Student: Which surface does this nanobody cover on its target, a glycosyl hydrolase family 28-related protein from Parabacteroides distasonis? Here are the sequences.

Target: MKMIDVSKVRVFRGSLFVLLMLFMRIGWASNDDSTYNIVDFGAKGDGITDNTQFINRTIEACSLRGGGTVIIPEGTFLTGSILLKSKVNLFLESNAVVKGINNLEKYRSISDLNQDEAYYKVKPRNWNKALLLGDQVEGVSITGEGVIDGAHIQDKKGEEGMRGPHILSFVEIERD

Starting binder: EVQLVESGGGLVQAGGSLRLSCVASGITISDRIMAWYRQPPGNERDWVATIIDKGTYYADSVKGRFTVSRDNAKNTLYLQMNSLEPEDTATYYCWDAPSKIWGQGTLVTVSS

Backbone model:
């Protein structure tokens, strides 16, 4: 069963408030020896540095070790699409803010990441650009007391939210 | 008690090389996430490099010039710094992520 666990994390999206009601199950966090702080991989919580590569490299490193907890510490971490991985729990400490970059070009969709047509014989196409992407992942949780603050993107008429990315886009693992 | 002691800092001409050492006690450094940070004069502490058992990661400003490594038999973390530039002038700190302990730092000054 595919699980995403979101608890105590407050999620806001730009001028459109999209509350994603994730179907949550309690996931196991790995032991404390499997903790990966994004700052130790180059991230800066200064509200201006693009942390996309640093957050994603931390998640990838955690995943390659069999999973664990990626910590977003106190600070404001500007980012584009975050690629979630199986068995990786994203933990937002108090006063941690994951803030979406206000430029849609900084975001990806699951279909942007999958160019193999064989994939689409059994999976739907998904062109939704999103801050958090999950492509056939399981055992993922997003926890802690931090904030996920989505992008605020305006068009030429100054209307936000008409063009913003989704907070979460997800492709489930097919069951037998 | 976990202790980290850095050494190997000093004054060096631009283009030169230094190797920093961080001797650990109270922990065994193998398989741990450990890092080097630096604090330039009058600035905040900046991440430099991280080593884990299956990889190394570098700040863009030092990539290709600096190499992090460790010698498990000597319980020592190294930072090899080549092609040093005046902008590399800083106090360099060893960091052990699991224990959240810093070393006392070693000063590197790169003259033009």
């Amino acid at each position: 069963m595919k699980m995403i666990d979101v608890s105590k994390v407050r999620v806001f999206r730009g001028s459109l408030f999209v509350l994603l009601m994730l179907f949550m199950r309690i996931g196991w966090a790995s032991n404390d020896d499997s903790t990966y702080n994004i700052v130790d991989f180059g991230a800066k919580g200064d509200g201006i540095t693009d942390n996309t590569q640093f957050i994603n490299r931390t998640i990838e490193a955690c995943s390659l070790r069999g999973g664990g907890t990626v910590i977003i510490p106190e600070g404001t971490f500007l980012t584009g699409s975050i690629l979630l991985k199986s068995k990786v729990n994203l933990f937002l400490e108090s006063n941690a803010v994951v803030k979406g970059i206000n430029n849609l070009e900084k975001y990806r969709s699951i279909s942007d990441l999958n160019q193999d047509e064989a994939y689409y014989k059994v999976k739907p196409r998904n062109w939704n650009k999103a801050l958090l992407l999950g492509d056939q992942v399981e055992g993922v949780s997003i926890t802690g007391e931090g904030v996920i603050d989505g992008a605020h993107i305006q068009d030429k008429k100054g209307e936000e939210g008409m063009r913003g990315p989704h907070i979460l886009s997800f492709v489930e693992i097919e069951r037998d | 008690e976990v202790q980290l002691v850095e050494s190997g800092g000093g004054l060096v001409q631009a283009g030169g090389s230094l190797r920093l050492s961080c001797v650990a006690s109270g922990i065994t450094i193998s398989d741990r996430i450990m890092a080097w940070y630096r604090q330039p004069p009058g600035n905040e502490r900046d991440w430099v490099a991280t080593i884990i058992d299956k990889g190394t990661y570098y700040a863009d400003s030092v990539k290709g010039r600096f190499t992090v490594s460790r010698d498990n038999a000597k319980n020592t973390l190294y930072l090899q710094m080549n092609s040093l530039e005046p902008e590399d002038t800083a106090t360099y700190y060893c960091w052990d992520a699991p224990s959240k302990i810093w070393g006392q730092g070693t000063l590197v000054t790169v003259s033009s």

Tutor: It covers a largely helical patch, where the target's Tyr36, Asp40 and Phe41 lie beside its Arg57 and Arg65. The binder's Tyr37, Trp47, Thr50 and Trp95 all hydrogen-bond to that aspartate's side chain or backbone. Numbering is sequential along each chain, not by an antibody scheme. All structures and binding effects here are predictions, not laboratory measurements. Each trial is compared with the reference, the best design so far.

Student: What is the verdict on lysine in place of Tyr57, in CDR2?

Tutor: Unfavourable; predicted binding drops sharply. The binder's tyrosine rests against the target's Phe41 and Arg57, and with lysine the complex cannot be modelled reliably. Lysine probably fails because it removes the ring and brings positive charge near an arginine.

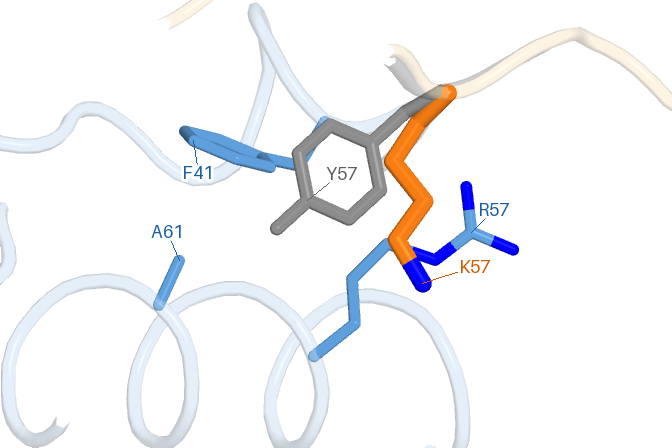
Lysine in place of Tyr57, overlaid on the reference pose near target Phe41 and Arg57, with the old side chain gray, the new orange and target residues blue. Here and below, any dashes link polar atoms that lie close in one sampled model; the text follows the consensus of the predictions, so the two can differ.

Student: Does valine in place of Thr50, in CDR2, impair binding?

Tutor: Yes, predicted binding is badly impaired, with no dependable pose. Threonine hydrogen-bonds to the backbone of target Asp40. Valine is similar in shape but lacks the hydroxyl, which suggests that this bond matters.

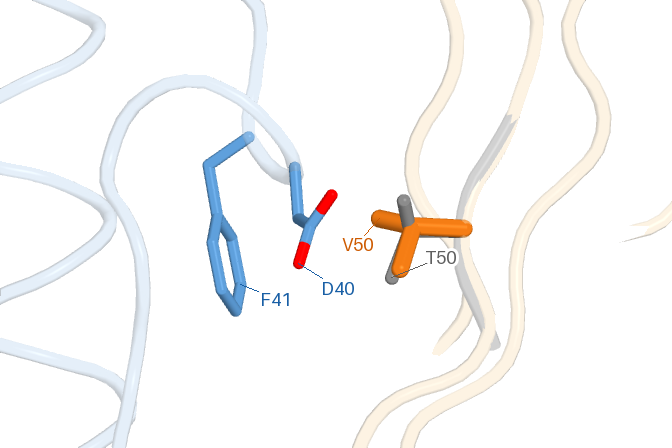
Valine in place of Thr50, overlaid on the reference pose near target Asp40 and Phe41.

Student: Do glycine in place of Asp31 in CDR1, with valine in place of Ile52 and glutamate in place of Lys54 in CDR2, strengthen or weaken the complex?

Tutor: They are predicted to strengthen it, and this becomes the reference. Position 31 gains a backbone hydrogen bond to target Arg65. Val52 keeps isoleucine's contact with that arginine and adds target Phe41. Lys54 skims Arg65 whereas glutamate has no lasting contact, so some repulsion may be relieved. No substitution can take sole credit.

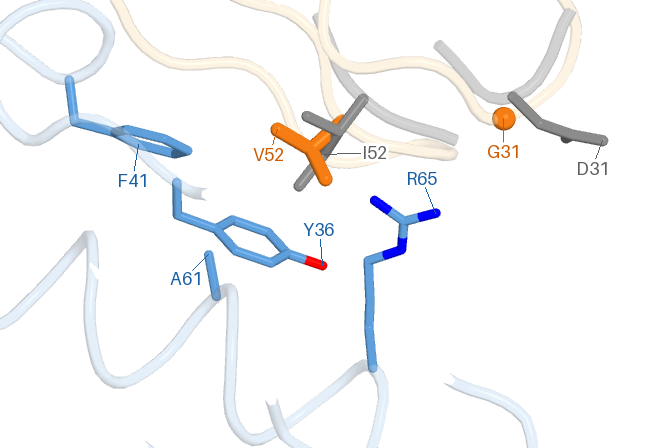
Valine in place of Ile52 and glycine in place of Asp31, near target Phe41 and Arg65.

Student: Is the binder worse with aspartate in place of Val52 and phenylalanine in place of Tyr58, both in CDR2?

Tutor: Yes, it is predicted to bind far worse, and its placement is uncertain. Val52 lies against target Phe41 and Arg65, while Tyr58 only grazes target Arg57. Putting charge into a hydrophobic contact is the likelier problem, though the lost hydroxyl could contribute.

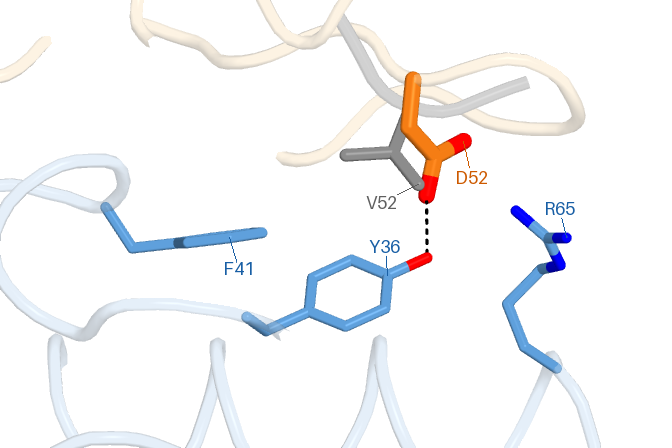
Aspartate in place of Val52, near target Tyr36, Phe41 and Arg65.

Student: Say we put glycine in place of Asp53 in CDR2 and glutamine in place of Ala97 in CDR3. Gain, loss or no real change?

Tutor: No real change is predicted, so the reference stays. Glycine gives up the salt bridge to target Arg65 and hardly reaches it. Glutamine brushes target Asp40, as alanine does, and also Thr35. The bridge seems dispensable here, unless glutamine compensates.

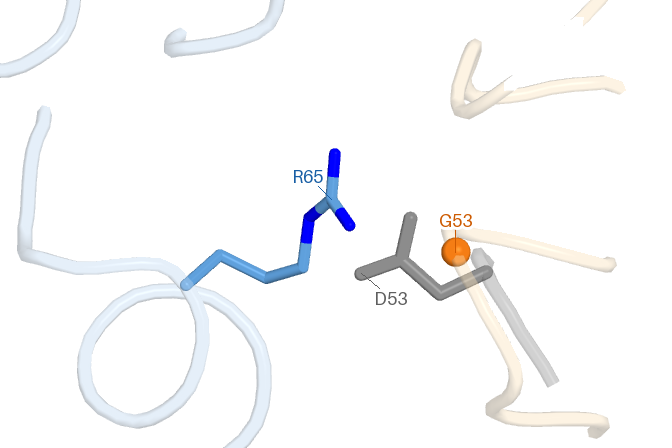
Glycine in place of Asp53, near target Arg65.

Student: How do you judge tryptophan in place of Asp53 with lysine in place of Tyr57?

Tutor: Very unfavourable for predicted binding, and no clear pose emerges. The pair removes the charge partner of target Arg65 and the ring against target Phe41. Lysine is already damaging alone, so we learn little about tryptophan.

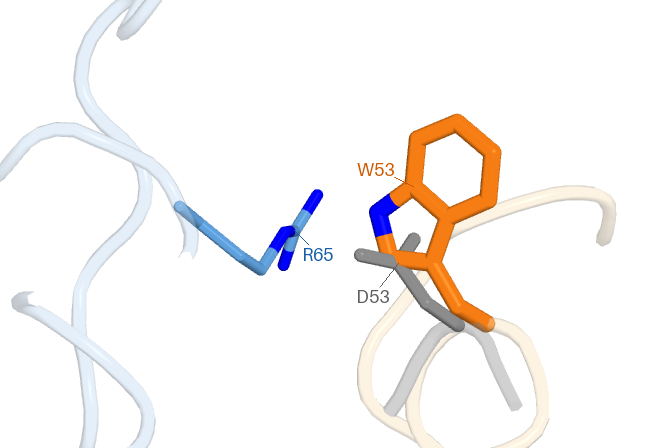
Tryptophan in place of Asp53, overlaid on the reference pose near target Arg65.

Student: Does lysine in place of Arg32, in CDR1, hurt binding?

Tutor: Yes, predicted binding falls. Neither residue holds a contact with the target, so the contacts do not explain it. Arginine might help support the loop.

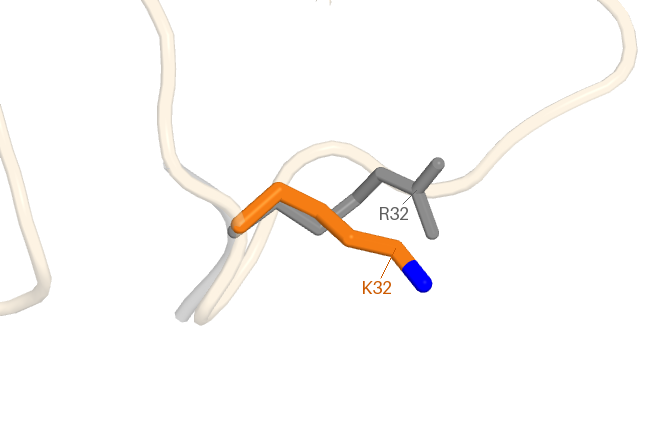
Lysine in place of Arg32, with no target residue close enough to draw.

Student: Is the complex stronger or weaker with aspartate in place of Tyr57 and histidine in place of Trp95, in CDR3?

Tutor: Much weaker in the prediction, with no settled arrangement. Aspartate could complement target Arg57, but cannot cover target Phe41 as tyrosine does. Histidine may be too short to keep tryptophan's hydrogen bond to target Asp40. Either could be responsible.

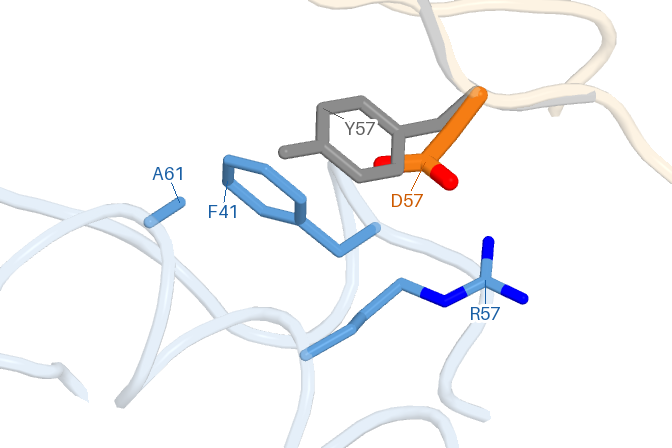
Aspartate in place of Tyr57, overlaid on the reference pose near target Phe41 and Arg57.

Student: Do valine in place of Thr50 and tyrosine in place of Asp53 make a worse binder?

Tutor: Yes, far worse by prediction, and its position is unresolved. The hydroxyl facing target Asp40 goes, along with the charge facing target Arg65. Valine alone does such damage, so tyrosine's effect stays hidden.

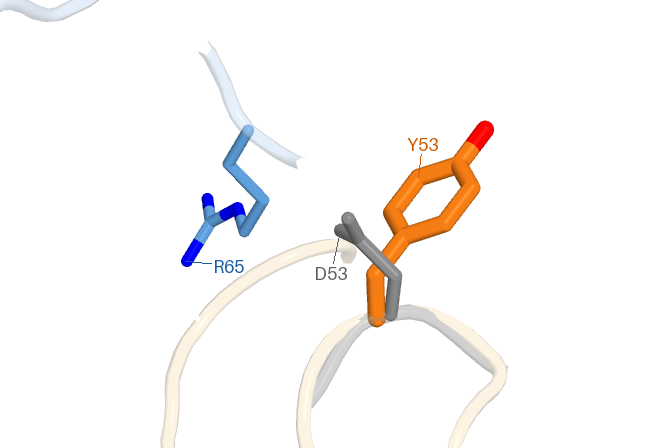
Tyrosine in place of Asp53, overlaid on the reference pose near target Arg65.

Student: Suppose we put valine in place of Gly31. Gain, loss or neither?

Tutor: Neither; predicted binding holds level and the reference keeps glycine. The hydrogen bond to target Arg65 survives, presumably because it uses the binder's backbone, which valine also supplies.

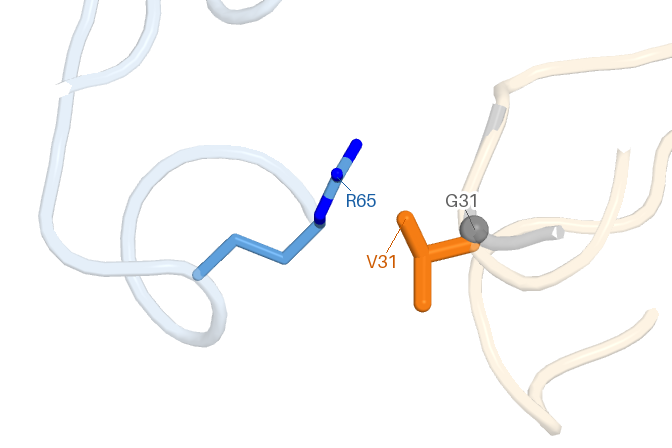
Valine in place of Gly31, near target Arg65.

Student: What verdict would you give tyrosine in place of both Thr50 and Asp53?

Tutor: Unfavourable; computed binding falls steeply, leaving no trustworthy pose. Tyrosine has a hydroxyl, but probably holds it too far out to reproduce threonine's bond to the backbone of target Asp40. The acid that pairs with target Arg65 also goes, so blame is unclear.

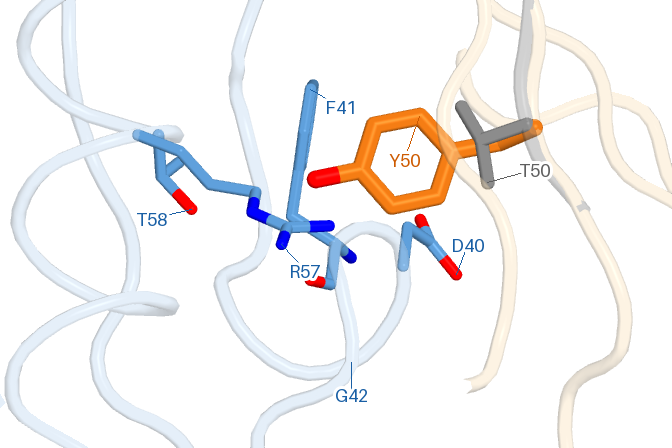
Tyrosine in place of Thr50, overlaid on the reference pose near target Asp40, Phe41 and Gly42.

Student: Is binding impaired by aspartate in place of Gly31, glycine in place of Val52 and alanine in place of Pro98, in CDR3?

Tutor: Yes, severely in the prediction, and the binder cannot be placed with confidence. Glycine strips away the side chain touching target Phe41 and Arg65, making it the main suspect. Position 31 bonds to Arg65 through its backbone and Pro98 has no stable contact, though either change could alter a loop.

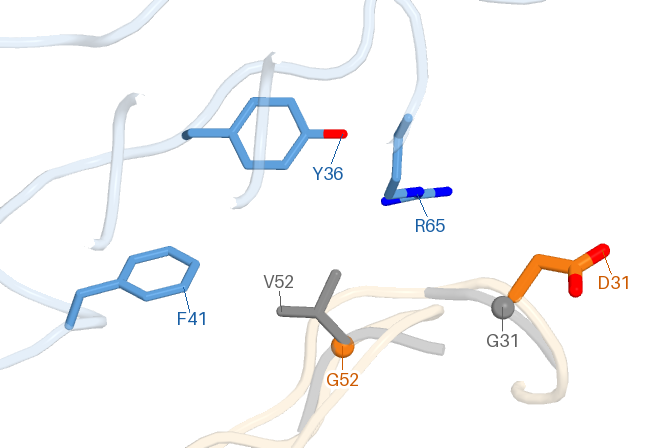
Glycine in place of Val52 and aspartate in place of Gly31, overlaid on the reference pose near target Phe41 and Arg65.

Student: Do serine in place of Tyr57 and valine in place of Ala97 strengthen or weaken the complex?

Tutor: They are predicted to weaken it greatly, with no convincing pose. Serine keeps a hydroxyl but loses the ring against target Phe41 and Arg57. That seems more important than replacing an alanine that just brushes target Asp40, although the effects are not separated.

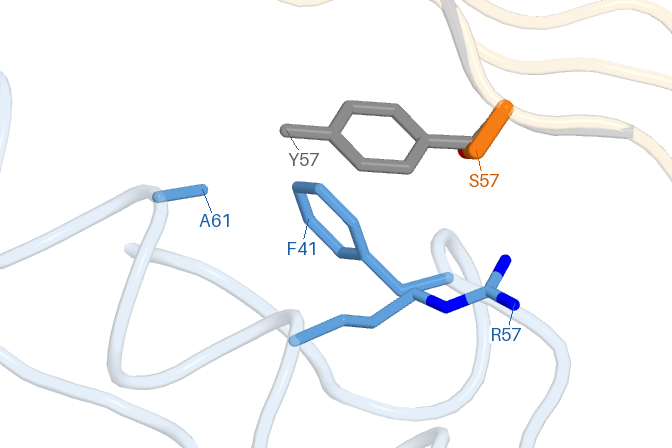
Serine in place of Tyr57, overlaid on the reference pose near target Phe41 and Arg57.

Student: Is the binder worse with alanine in place of Ile33 in CDR1, arginine in place of Asp53 and lysine in place of Tyr58?

Tutor: Yes, it is expected to bind far worse, and its pose is doubtful. Alanine shortens the side chain that meets target Tyr36, while the new positive charges would sit near target Arg65 and Arg57. Lost packing and repulsion are both plausible.

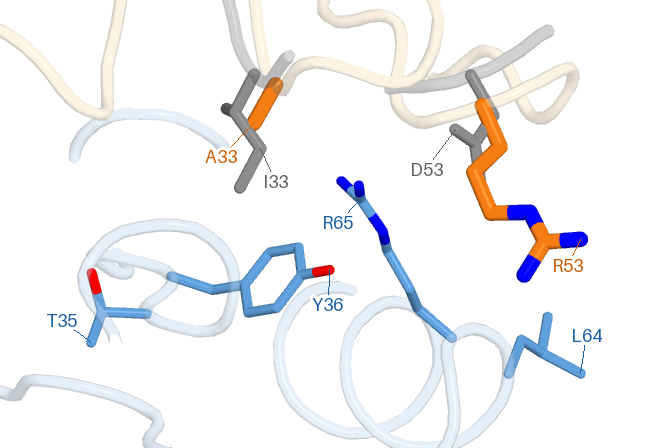
Arginine in place of Asp53 and alanine in place of Ile33, near target Tyr36 and Arg65.

Student: Say we put tyrosine in place of Thr50, valine in place of Asp53 and methionine in place of Tyr57. Gain, loss or no change?

Tutor: A large predicted loss, without a reliable complex. The residues contacting target Asp40, Arg65 and Phe41 change together. Methionine is hydrophobic but lacks tyrosine's flat face; its own effect cannot be picked out.

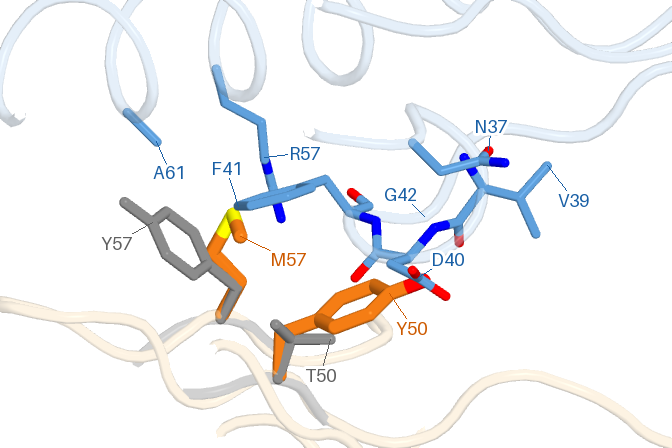
Methionine in place of Tyr57 and tyrosine in place of Thr50, overlaid on the reference pose near target Asp40, Phe41 and Arg57.

Student: How do you rate leucine in place of Gly55 in CDR2 with arginine in place of Ser99 in CDR3?

Tutor: Favourable; predicted binding rises, and both enter the reference. Glycine makes no lasting contact, whereas leucine settles against target Ala61, adding hydrophobic contact on the helix. Position 99 has no steady partner before or after, so leucine is the likelier contributor, though it is not tested alone.

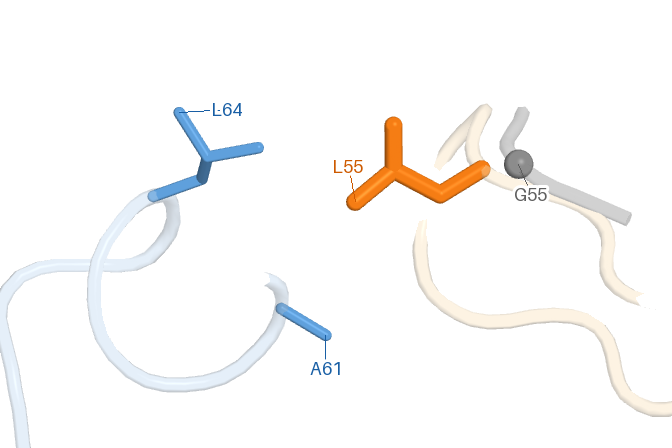
Leucine in place of Gly55, near target Ala61 and Leu64.

Student: Does leucine in place of Ile33 impair binding?

Tutor: No, it improves predicted binding and is carried forward. Isoleucine contacts target Tyr36; leucine keeps that and also reaches target Asp40 and Phe41, while the binder's Thr50 and Val52 lose touch with Phe41. The two side chains are isomers, so leucine's branching, farther from the backbone, probably fits better.

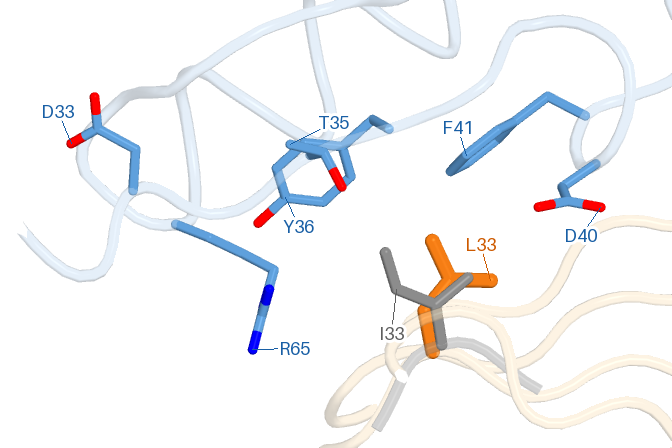
Leucine in place of Ile33, near target Tyr36, Asp40 and Phe41.

Student: Do aspartate in place of Gly31, isoleucine in place of Leu33 and isoleucine in place of Val52 strengthen or weaken the complex?

Tutor: These returns to the starting residues are predicted to weaken it. Position 33 retreats to target Tyr36 alone, and the binder's Asp53 and Leu55 lose their packing against target Arg65 and Ala61, respectively. Ile52 still touches Arg65, and Asp31 keeps the backbone bond to it, so that bond does not require glycine. Losing leucine probably explains at least part of the decline.

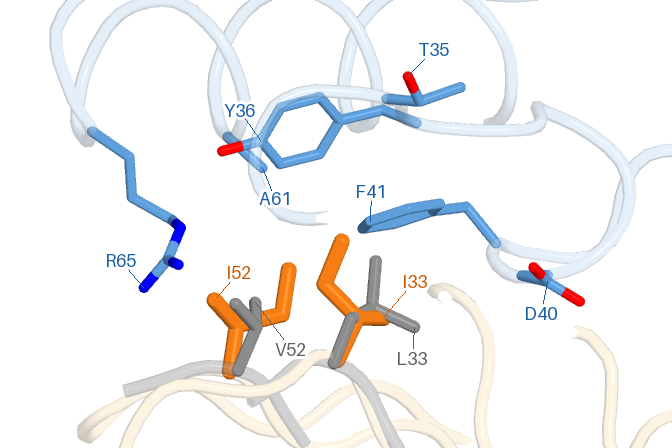
Isoleucine in place of both Leu33 and Val52, near target Tyr36, Asp40, Phe41 and Arg65.

Student: Which design is best overall?

Tutor: The one carrying Gly31, Leu33, Val52, Glu54, Leu55 and Arg99. It is predicted to bind far better than the start, with a confidently modelled interface.

Its sequence: EVQLVESGGGLVQAGGSLRLSCVASGITISGRLMAWYRQPPGNERDWVATIVDELTYYADSVKGRFTVSRDNAKNTLYLQMNSLEPEDTATYYCWDAPRKIWGQGTLVTVSS

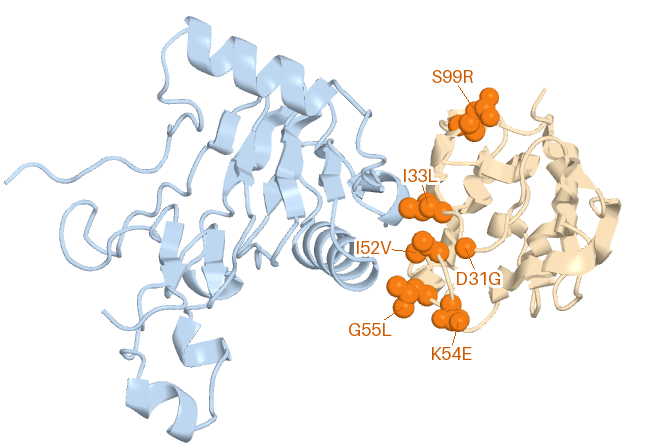
The whole final complex, with the target pale blue, the binder pale orange and side chains that differ from the start as orange spheres.

Student: So what does this target want from a binder?

Tutor: The predictions favor hydrogen bonds around target Asp40, from the binder's Tyr37, Trp47, Trp95 and a small hydroxyl-bearing residue, Thr50. They also favor hydrophobic cover around target Phe41, from Trp47, the ring of Tyr57 and Leu33, which extends to target Tyr36. Leu55 appears to add useful contact at target Ala61.

Target Arg65 is met by the binder's compact, hydrophobic Val52, the backbone at 31 and Asp53, although that salt bridge may be optional. The predictions argue against losing the hydroxyl at binder position 50 or the ring at 57, and against lysine at 32. More tentatively, since these come in combinations, they discourage charge or glycine at 52, shrinking 33 or 95, and positive charges facing the target's arginines.